# Side-chain mutations in a minibinder against a nucleoside monophosphate kinase

A tyrosine, set among isoleucines and lysines on a helix, was the landmark of the site examined on the nucleoside monophosphate kinase of *Buchnera aphidicola*. Aliphatic residues and many charged side chains surrounded it. All structures and effects on binding described here came from computational prediction, not from experiment.

Target sequence: MKIILLGPPGSGKGTQANFIKNLFKIPIISASKLLKKKSKNESILEKKIQTYIKSGKLVPDEIITKMILKKIKNNVTNGFILDGFPRTIKQADSIESANIEINYILEFVISEENILKRITGRRIHLASGRTYHKIFSPPIQYGKDDITQELLSKREDDNETVTKKRIKEYEKYKLSILNFFKKNKKIKLVKINANNKINKISNFIKKVFIK

Starting binder sequence: DDDDDDDDDDAYKRFLKKKFKKQFRERFKEYGLPKDELELFLKMLDKYSKKLTSEELIALGKFFLDFIKALFIYGGD

The two are predicted to dock like this:
């Protein structure tokens, strides 16, 4: 089972990725997690700098592509979920060129209004990474983490301006990625109404995979 | 001529470093990226500025700007 997830920020894509992971016992390969790991490790970043200076060829998108393809090849037999990859035609072509057969592409469709509503209400306990939502998953005490009672924070990137820019970036690449893969009739393209509640989305996904 | 070229290159590298640092800060603010991650990019630019030619420093600065953009593009989940 080899799945690509497409969706804007706030679409609930990550929650459904975990649902699918548990249902089929296949790994999630996340471009954002892989990139963040490299951005925080000085020795890894230094090696990339020296390689880039010497050759001038590796850009961040190519670094991500190499990392993703390596993870995919280690999991070809069991299957996997791709989250945040591909985002360019070159990246999509790298999957096809590596003879990796994708079974499903799940497109999470959600209104900008609902994305903004989910993002503006999101709160995080920085030390633990626990997340809350003022309306959809509130803490027991307003503004405080349920376990430590420490104050909750808004993520620095959970503002309307940043979120709208991320939505625009997603819209730039979504259509080109869908058009690239729709030429392959073996791939099932599935639209998911992500405006629905999490359980309703999960039930729909389950029906898609389990007849 | 070589000695004069070395002095001009050092002055130009200081200019380039200041320009890239300003751009890194602007991008982190614009993209809402964590300030602790910014410090690593600033540190690495300082570390390598004396070791590189002006052309190599330009390439490094552009690579970091691309990397910062990738952190924004891929980090929205």
């Amino acid at each position: 089972m080899k799945i690509i997830l497409l969706g804007p920020p706030g679409s609930g894509k990550g929650t459904q990725a975990n649902f699918i992971k548990n249902l089929f016992k296949i790994p999630i390969i996340s471009a954002s997690k892989l990139l963040k790991k490299k951005s925080k490790n000085e020795s890894i970043l230094e090696k990339k700098i020296q390689t880039y200076i010497k050759s001038g060829k590796l850009v961040p998108d190519e670094i991500i592509t190499k990392m993703i393809l390596k993870k995919i090849k280690n999991n070809v037999t069991n299957g996997f979920i791709l989250d945040g990859f591909p985002r360019t035609i070159k990246q999509a072509d790298s999957i096809e060129s590596a003879n990796i057969e994708i079974n499903y592409i799940l497109e999470f469709v959600i209104s900008e209004e609902n994305i903004l509503k989910r993002i503006t209400g999101r709160r995080i306990h920085l030390a633990s990474g626990r997340t809350y939502h003022k309306i959809f998953s509130p803490p027991i005490q307003y503004g405080k983490d349920d376990i430590t009672q420490e104050l909750l924070s808004k993520r620095e990137d959970d503002n309307e301006t940043v979120t709208k820019k991320r939505i625009k970036e997603y819209e730039k690449y979504k259509l080109s990625i869908l058009n690239f893969f729709k030429k392959n009739k073996k791939i099932k393209l599935v639209k998911i109404n992500a405006n629905n509640k999490i359980n309703k989305i999960s039930n729909f996904i389950k029906k898609v995979f389990i007849k | 001529d070589d000695d004069d070229d070395d002095d001009d290159d050092d002055a130009y590298k200081r200019f380039l470093k200041k320009k890239f640092k300003k751009q890194f800060r602007e991008r982190f603010k614009e993209y809402g990226l964590p300030k602790d991650e910014l410090e690593l990019f600033l540190k690495m630019l300082d570390k390598y500025s004396k070791k590189l030619t002006s052309e190599e420093l330009i390439a490094l600065g552009k690579f970091f700007l691309d990397f910062i953009k990738a952190l924004f593009i891929y980090g929205g989940d």

The starting binder, 77 residues long, had no reliably modelled placement on the kinase. Each step mutated the parent, meaning the best binder up to that point, and was judged against it.

## Step 1: L60A

With L60A, in the binder's third helix, predicted affinity rose, and the mutant became the parent. The binder now took up a defined position, with its alanine just grazing target I49 and I53. So light a contact suggested that the benefit lay in removing bulk, perhaps letting the helix settle against the kinase.

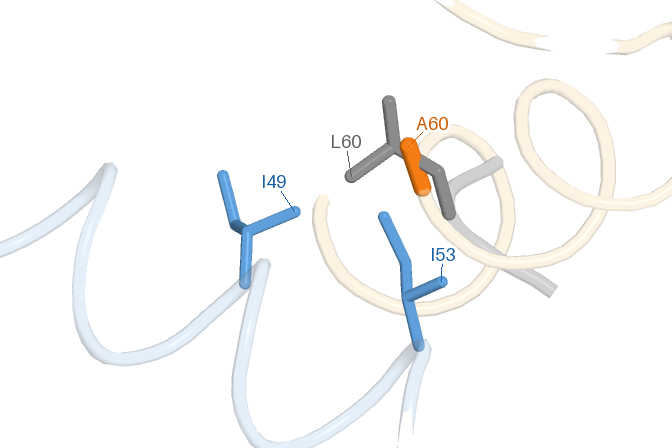
L60A beside target I49 and I53, with the old side chain in gray, the new one in orange and target residues in blue. Throughout, dashed lines are the polar contacts of just the one model drawn; the text follows the consensus of the predictions, so the two can differ.

## Step 2: L71S

L71S, further along the third helix, was predicted to be damaging and was discarded. The leucine had rested against target L35 and S39, whereas the serine variant could not be placed with confidence. A small polar side chain probably could not replace that hydrophobic cover.

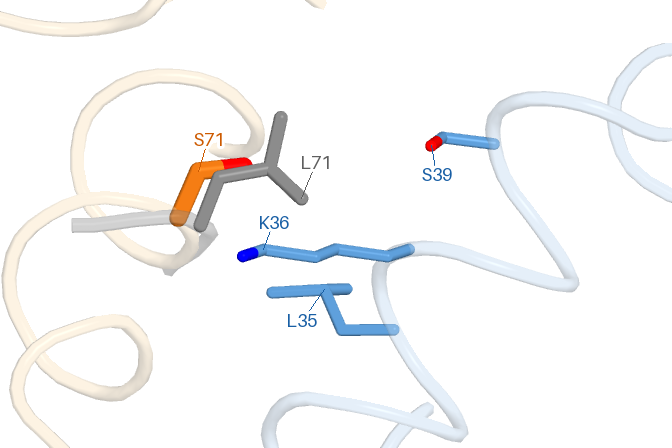
L71S with target L35, K36 and S39.

## Step 3: E37Y

The modelled interaction got weaker with E37Y, in the second helix, so the parent stayed. The glutamate had only brushed target K36, S39 and K40, and the tyrosine pressed against them. Binder K35 gained a backbone hydrogen bond to target E156, binder D36 a salt bridge to target K40, and binder A70 contact with target P60. However, binder F63 and F67 both lost target P60, and F67 also lost target K38. The ring may have won its contacts by displacing more valuable ones.

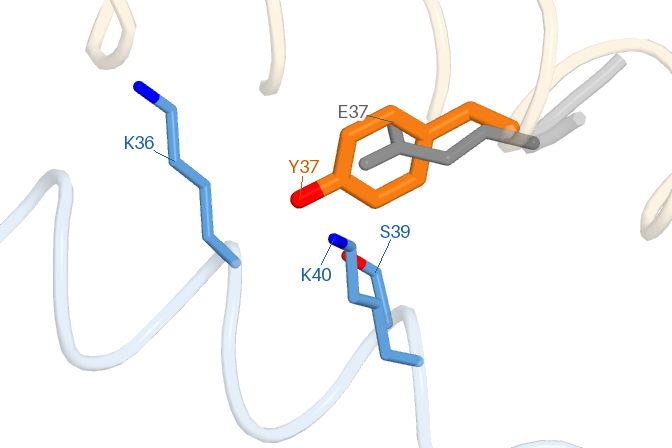
E37Y with target K36, S39 and K40.

## Step 4: G75S

G75S, in the loop after the third helix, was inferior by the score and was dropped. The glycine had lain at the fringe of target S32 and R166. Serine formed a hydrogen bond to R166, and binder A60 moved closer to target I53, but binder F67, F72 and D77 lost their contacts with target K38, V162 and R122, respectively. Glycine's flexibility may have been worth more than the added bond.

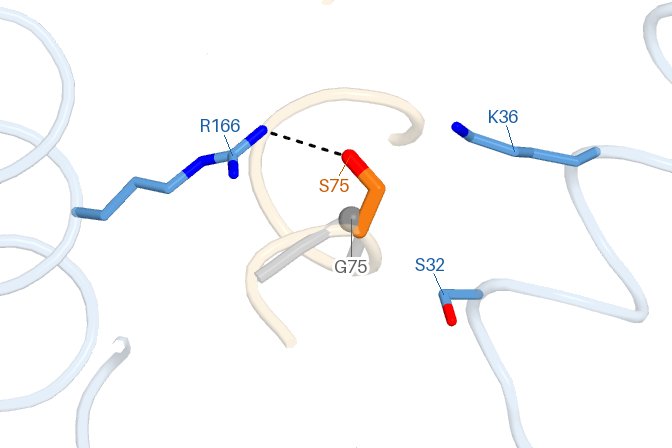
G75S with target S32, K36 and R166.

## Step 5: E37W

Predicted affinity fell with E37W, which was not kept. Tryptophan replaced the glutamate's faint contacts with firmer ones to target K36 and K40, and binder Y74 gained a backbone hydrogen bond to target S32. Meanwhile binder A59, F63 and F67 parted from target Y52, P60 and K38, respectively. As with tyrosine, a large ring here appeared to unseat the third helix.

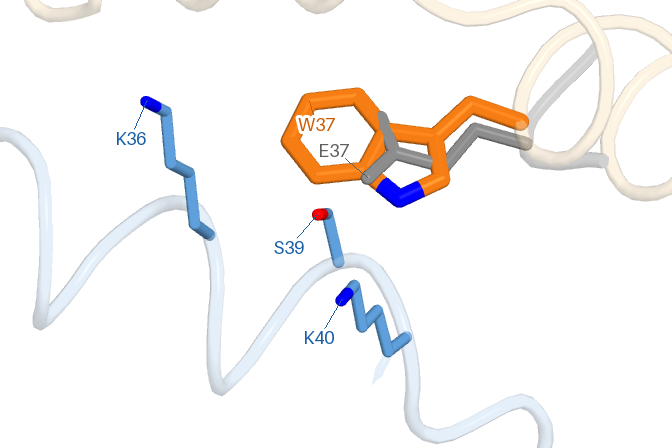
E37W with target K36, S39 and K40.

## Step 6: A59M and I73Y

When A59M and I73Y were made together in the third helix, the modelled interface improved, and both were carried forward. The methionine kept the alanine's contact with target Y52 and reached I53 too, as suited a long, flexible, nonpolar side chain. The tyrosine retained a backbone hydrogen bond to target R87 but, in this model, lacked the isoleucine's packing against R87 and E169.

Elsewhere, binder L71 met target K36, binder Y74 gained a backbone hydrogen bond to target R87, and the salt bridge of binder D77 switched from target R122 to K13. Neither mutation was tested alone, so the credit could not be divided.

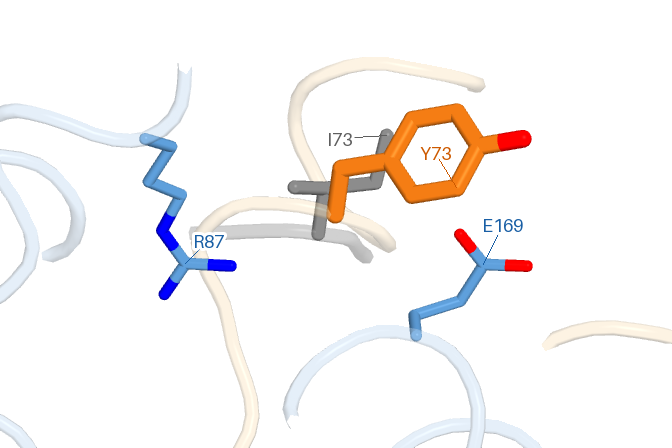
I73Y with target R87 and E169.

## Step 7: M44L and K47R

The second-helix pair M44L and K47R lowered predicted affinity and was rejected. Leucine lay against target E42, L45 and E46 as methionine had, and arginine reproduced the lysine's salt bridges to E42 and E46. Binder Y48 lost contact with target E46, but this small difference gave no clear explanation.

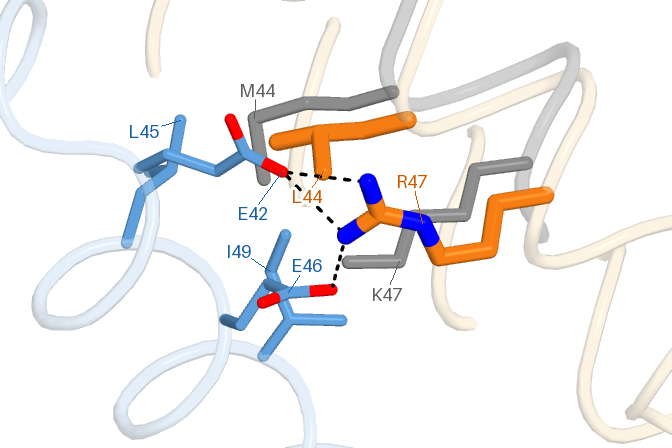
M44L and K47R with target E42, L45, E46 and I49.

## Step 8: E37V

E37V was predicted to be advantageous and joined the parent. By this stage the glutamate lay against target S39 and K40 and formed a hydrogen bond to S39. Valine kept the packing without the bond, and binder L71 lost target K36. The contacts alone did not explain the gain, although a compact nonpolar group may have fitted beside the lysine's hydrocarbon stem without the disturbance seen with the aromatic rings.

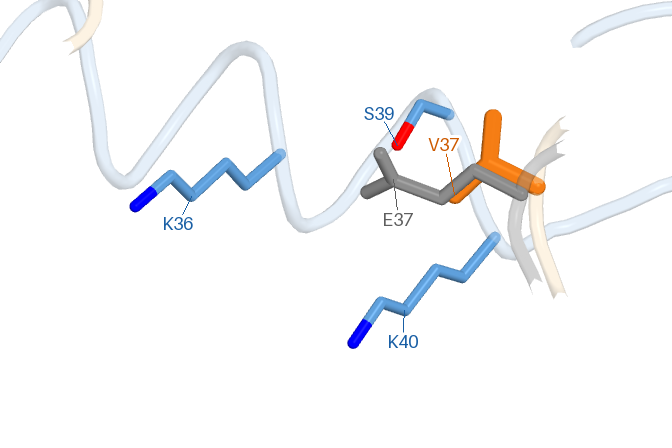
E37V with target K36, S39 and K40.

## Step 9: M59V and F63V

The modelled interface deteriorated sharply under M59V and F63V, and neither was retained. In the parent, binder M59 had covered target Y52 and I53, while binder F63 had nestled among target K48, I49, Y52, P60 and I63. The double mutant had no dependable placement. Valines probably fell short of this hydrophobic surface, and their branching near the backbone also suited a helix poorly. The two effects were not separated.

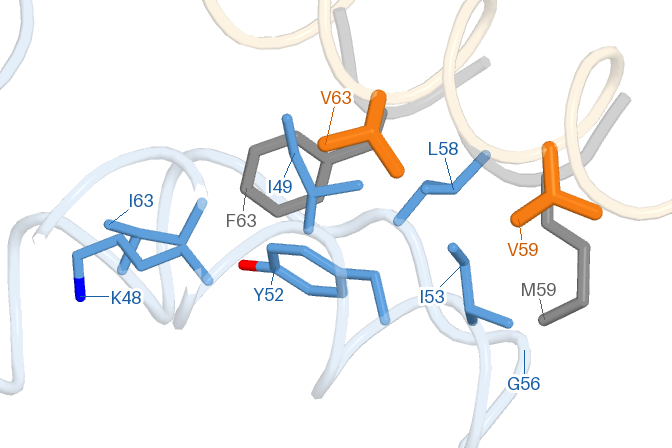
M59V and F63V with target K48, I49, Y52, I53, G56, L58 and I63.

## Step 10: Y31I and L71Y

Combining Y31I, in the first helix, with L71Y gave a weaker modelled interaction, and the parent was unchanged. Binder Y31 had skimmed target D157, V162 and R166, and isoleucine no longer reached R166. The new tyrosine at binder position 71 kept target L35 and S39 and added K36. These contacts did not account for the decline or show which mutation caused it.

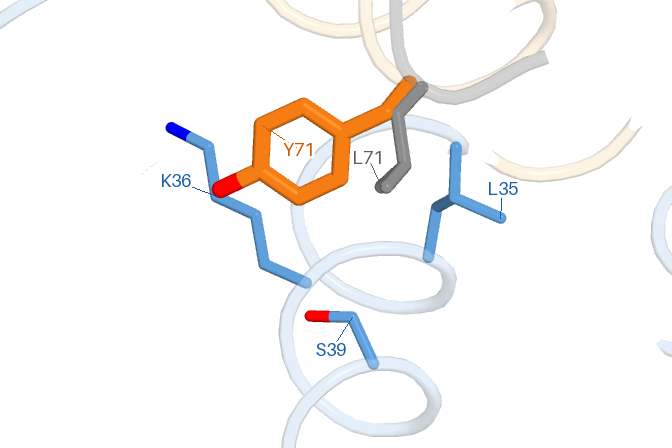
L71Y with target L35, K36 and S39.

## Step 11: F67M

F67M, in the third helix, was predicted to be tolerated, but offered no advantage and was not adopted. The phenylalanine had spanned target L35, K38, S39, L45 and P60. Methionine held only L35 and P60, and binder V37 lost target S39. Reaching those nonpolar residues was apparently sufficient, even without a ring.

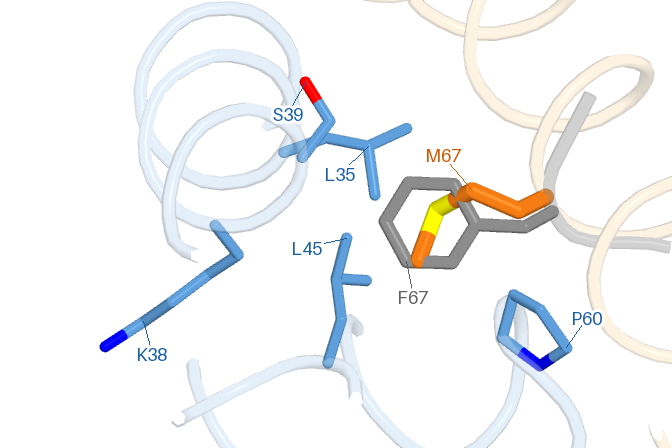
F67M with target L35, K38, S39, L45 and P60.

## Step 12: L33K

Predicted affinity fell steeply with L33K, in the loop between the first two helices, and the mutation was discarded. The leucine had made only glancing contact with target E156. Although that neighbour was acidic, the lysine ended up near target R166, where repulsion between positive charges was the likely penalty.

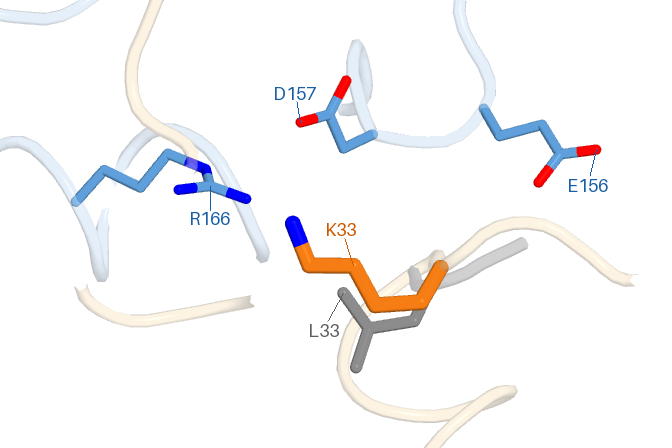
L33K with target E156, D157 and R166.

## Step 13: K35H

K35H, at the start of the second helix, left predicted affinity essentially level, and the parent was kept. A marginal contact with target E156 became a backbone hydrogen bond to the same residue. This exchange at the rim of the interface seemed to count for little.

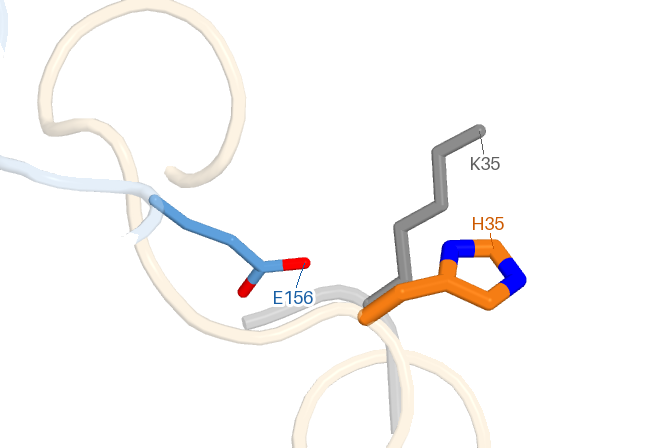
K35H with target E156.

## Step 14: L71M and F72V

Together, L71M and F72V scored about the same as the parent and were not carried forward. Methionine kept target S39 but lost L35, which binder A70 picked up. Binder F72 had lain along target V162, K165 and R166, with a backbone hydrogen bond to R166, whereas valine scarcely reached that arginine. The ring's contacts may have been dispensable, though compensation between the mutations remained possible.

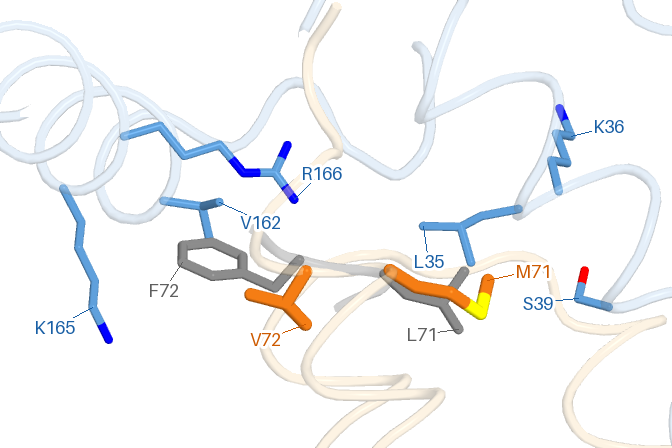
L71M and F72V with target L35, K36, S39, V162, K165 and R166.

## Step 15: F63Y

The modelled interaction was about as strong with F63Y as without it, so phenylalanine stayed. Tyrosine preserved the contacts with target K48, I49, Y52, P60 and I63 and added V59. The site evidently had room for a hydroxyl, and the shared ring probably did the work.

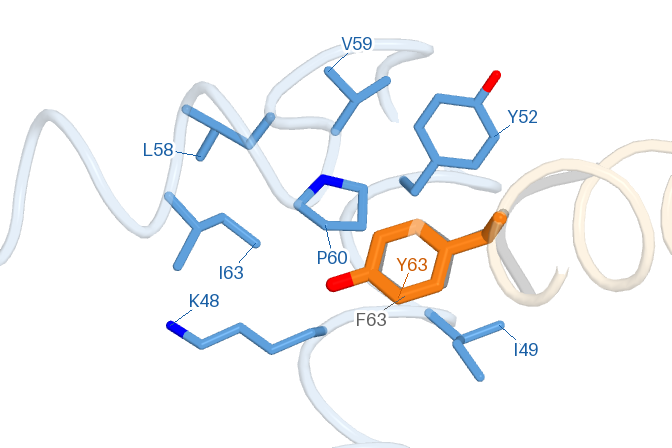
F63Y with target K48, I49, Y52, L58, V59, P60 and I63.

## Step 16: F67I

F67I was predicted to be severely damaging and was rejected. Of the phenylalanine's broad contacts, isoleucine kept just a slight touch on target S39. Binder V37 lost target S39, and binder F63 lost target P60 while gaining L58. Since methionine had been tolerated, hydrophobicity alone seemed insufficient: the shorter, branched isoleucine did not reach target L35 and P60.

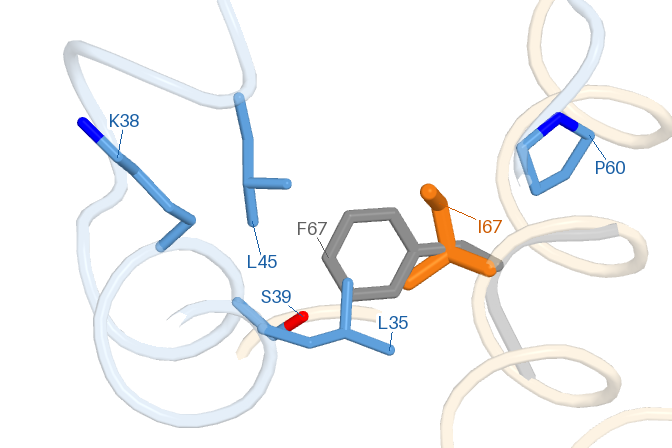
F67I with target L35, K38, S39, L45 and P60.

## The resulting design

The best design carried E37V, A59M, L60A and I73Y. It was far superior to the start by the score, and its interface was predicted with confidence.

Final binder sequence: DDDDDDDDDDAYKRFLKKKFKKQFRERFKEYGLPKDVLELFLKMLDKYSKKLTSEELIMAGKFFLDFIKALFYYGGD

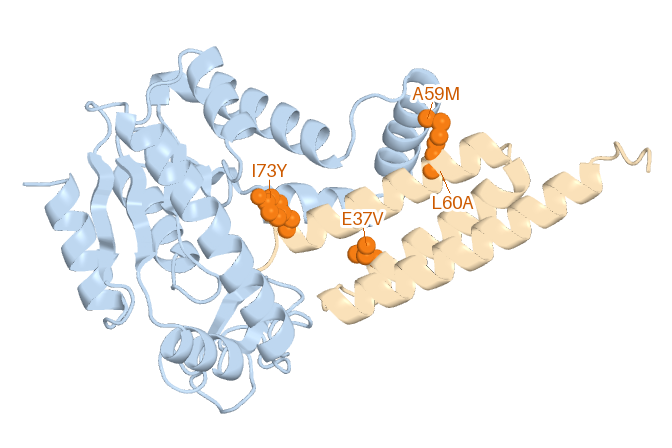
The whole final complex, with the target in pale blue, the binder in pale orange and the side chains that differ from the start as orange spheres.

## What the target wanted from a binder

The predictions favored a hydrophobic third helix laid across target L35, I49, Y52, I53 and P60. Binder position 63 was well served by phenylalanine or tyrosine, and position 67 by a side chain with reach, either phenylalanine or methionine. Alanine was preferred to leucine at 60. Leucine suited 71, where methionine was tolerated within a pair. Methionine at 59 and tyrosine at 73 were favored jointly, while compact valine was the best residue tried at 37.

Other contacts framed this core, although their individual worth was untested. Binder Y74 lay among target A31, L35, I64 and R87 and formed hydrogen bonds to target D61 and Q91. Salt bridges linked binder E30 to target K165, D36 to target K40, K43 to target E42, K47 to target E46, and D77 to target K13 and R87.

The predictions most strongly disfavored isoleucine at binder position 67, paired valines at 59 and 63, and lysine at 33, near target R166. They also argued against serine at 71 or 75, large rings at 37, and the combinations M44L with K47R and Y31I with L71Y. An added hydrogen bond or contact was no guarantee of higher predicted affinity, particularly when the third helix lost packing in exchange.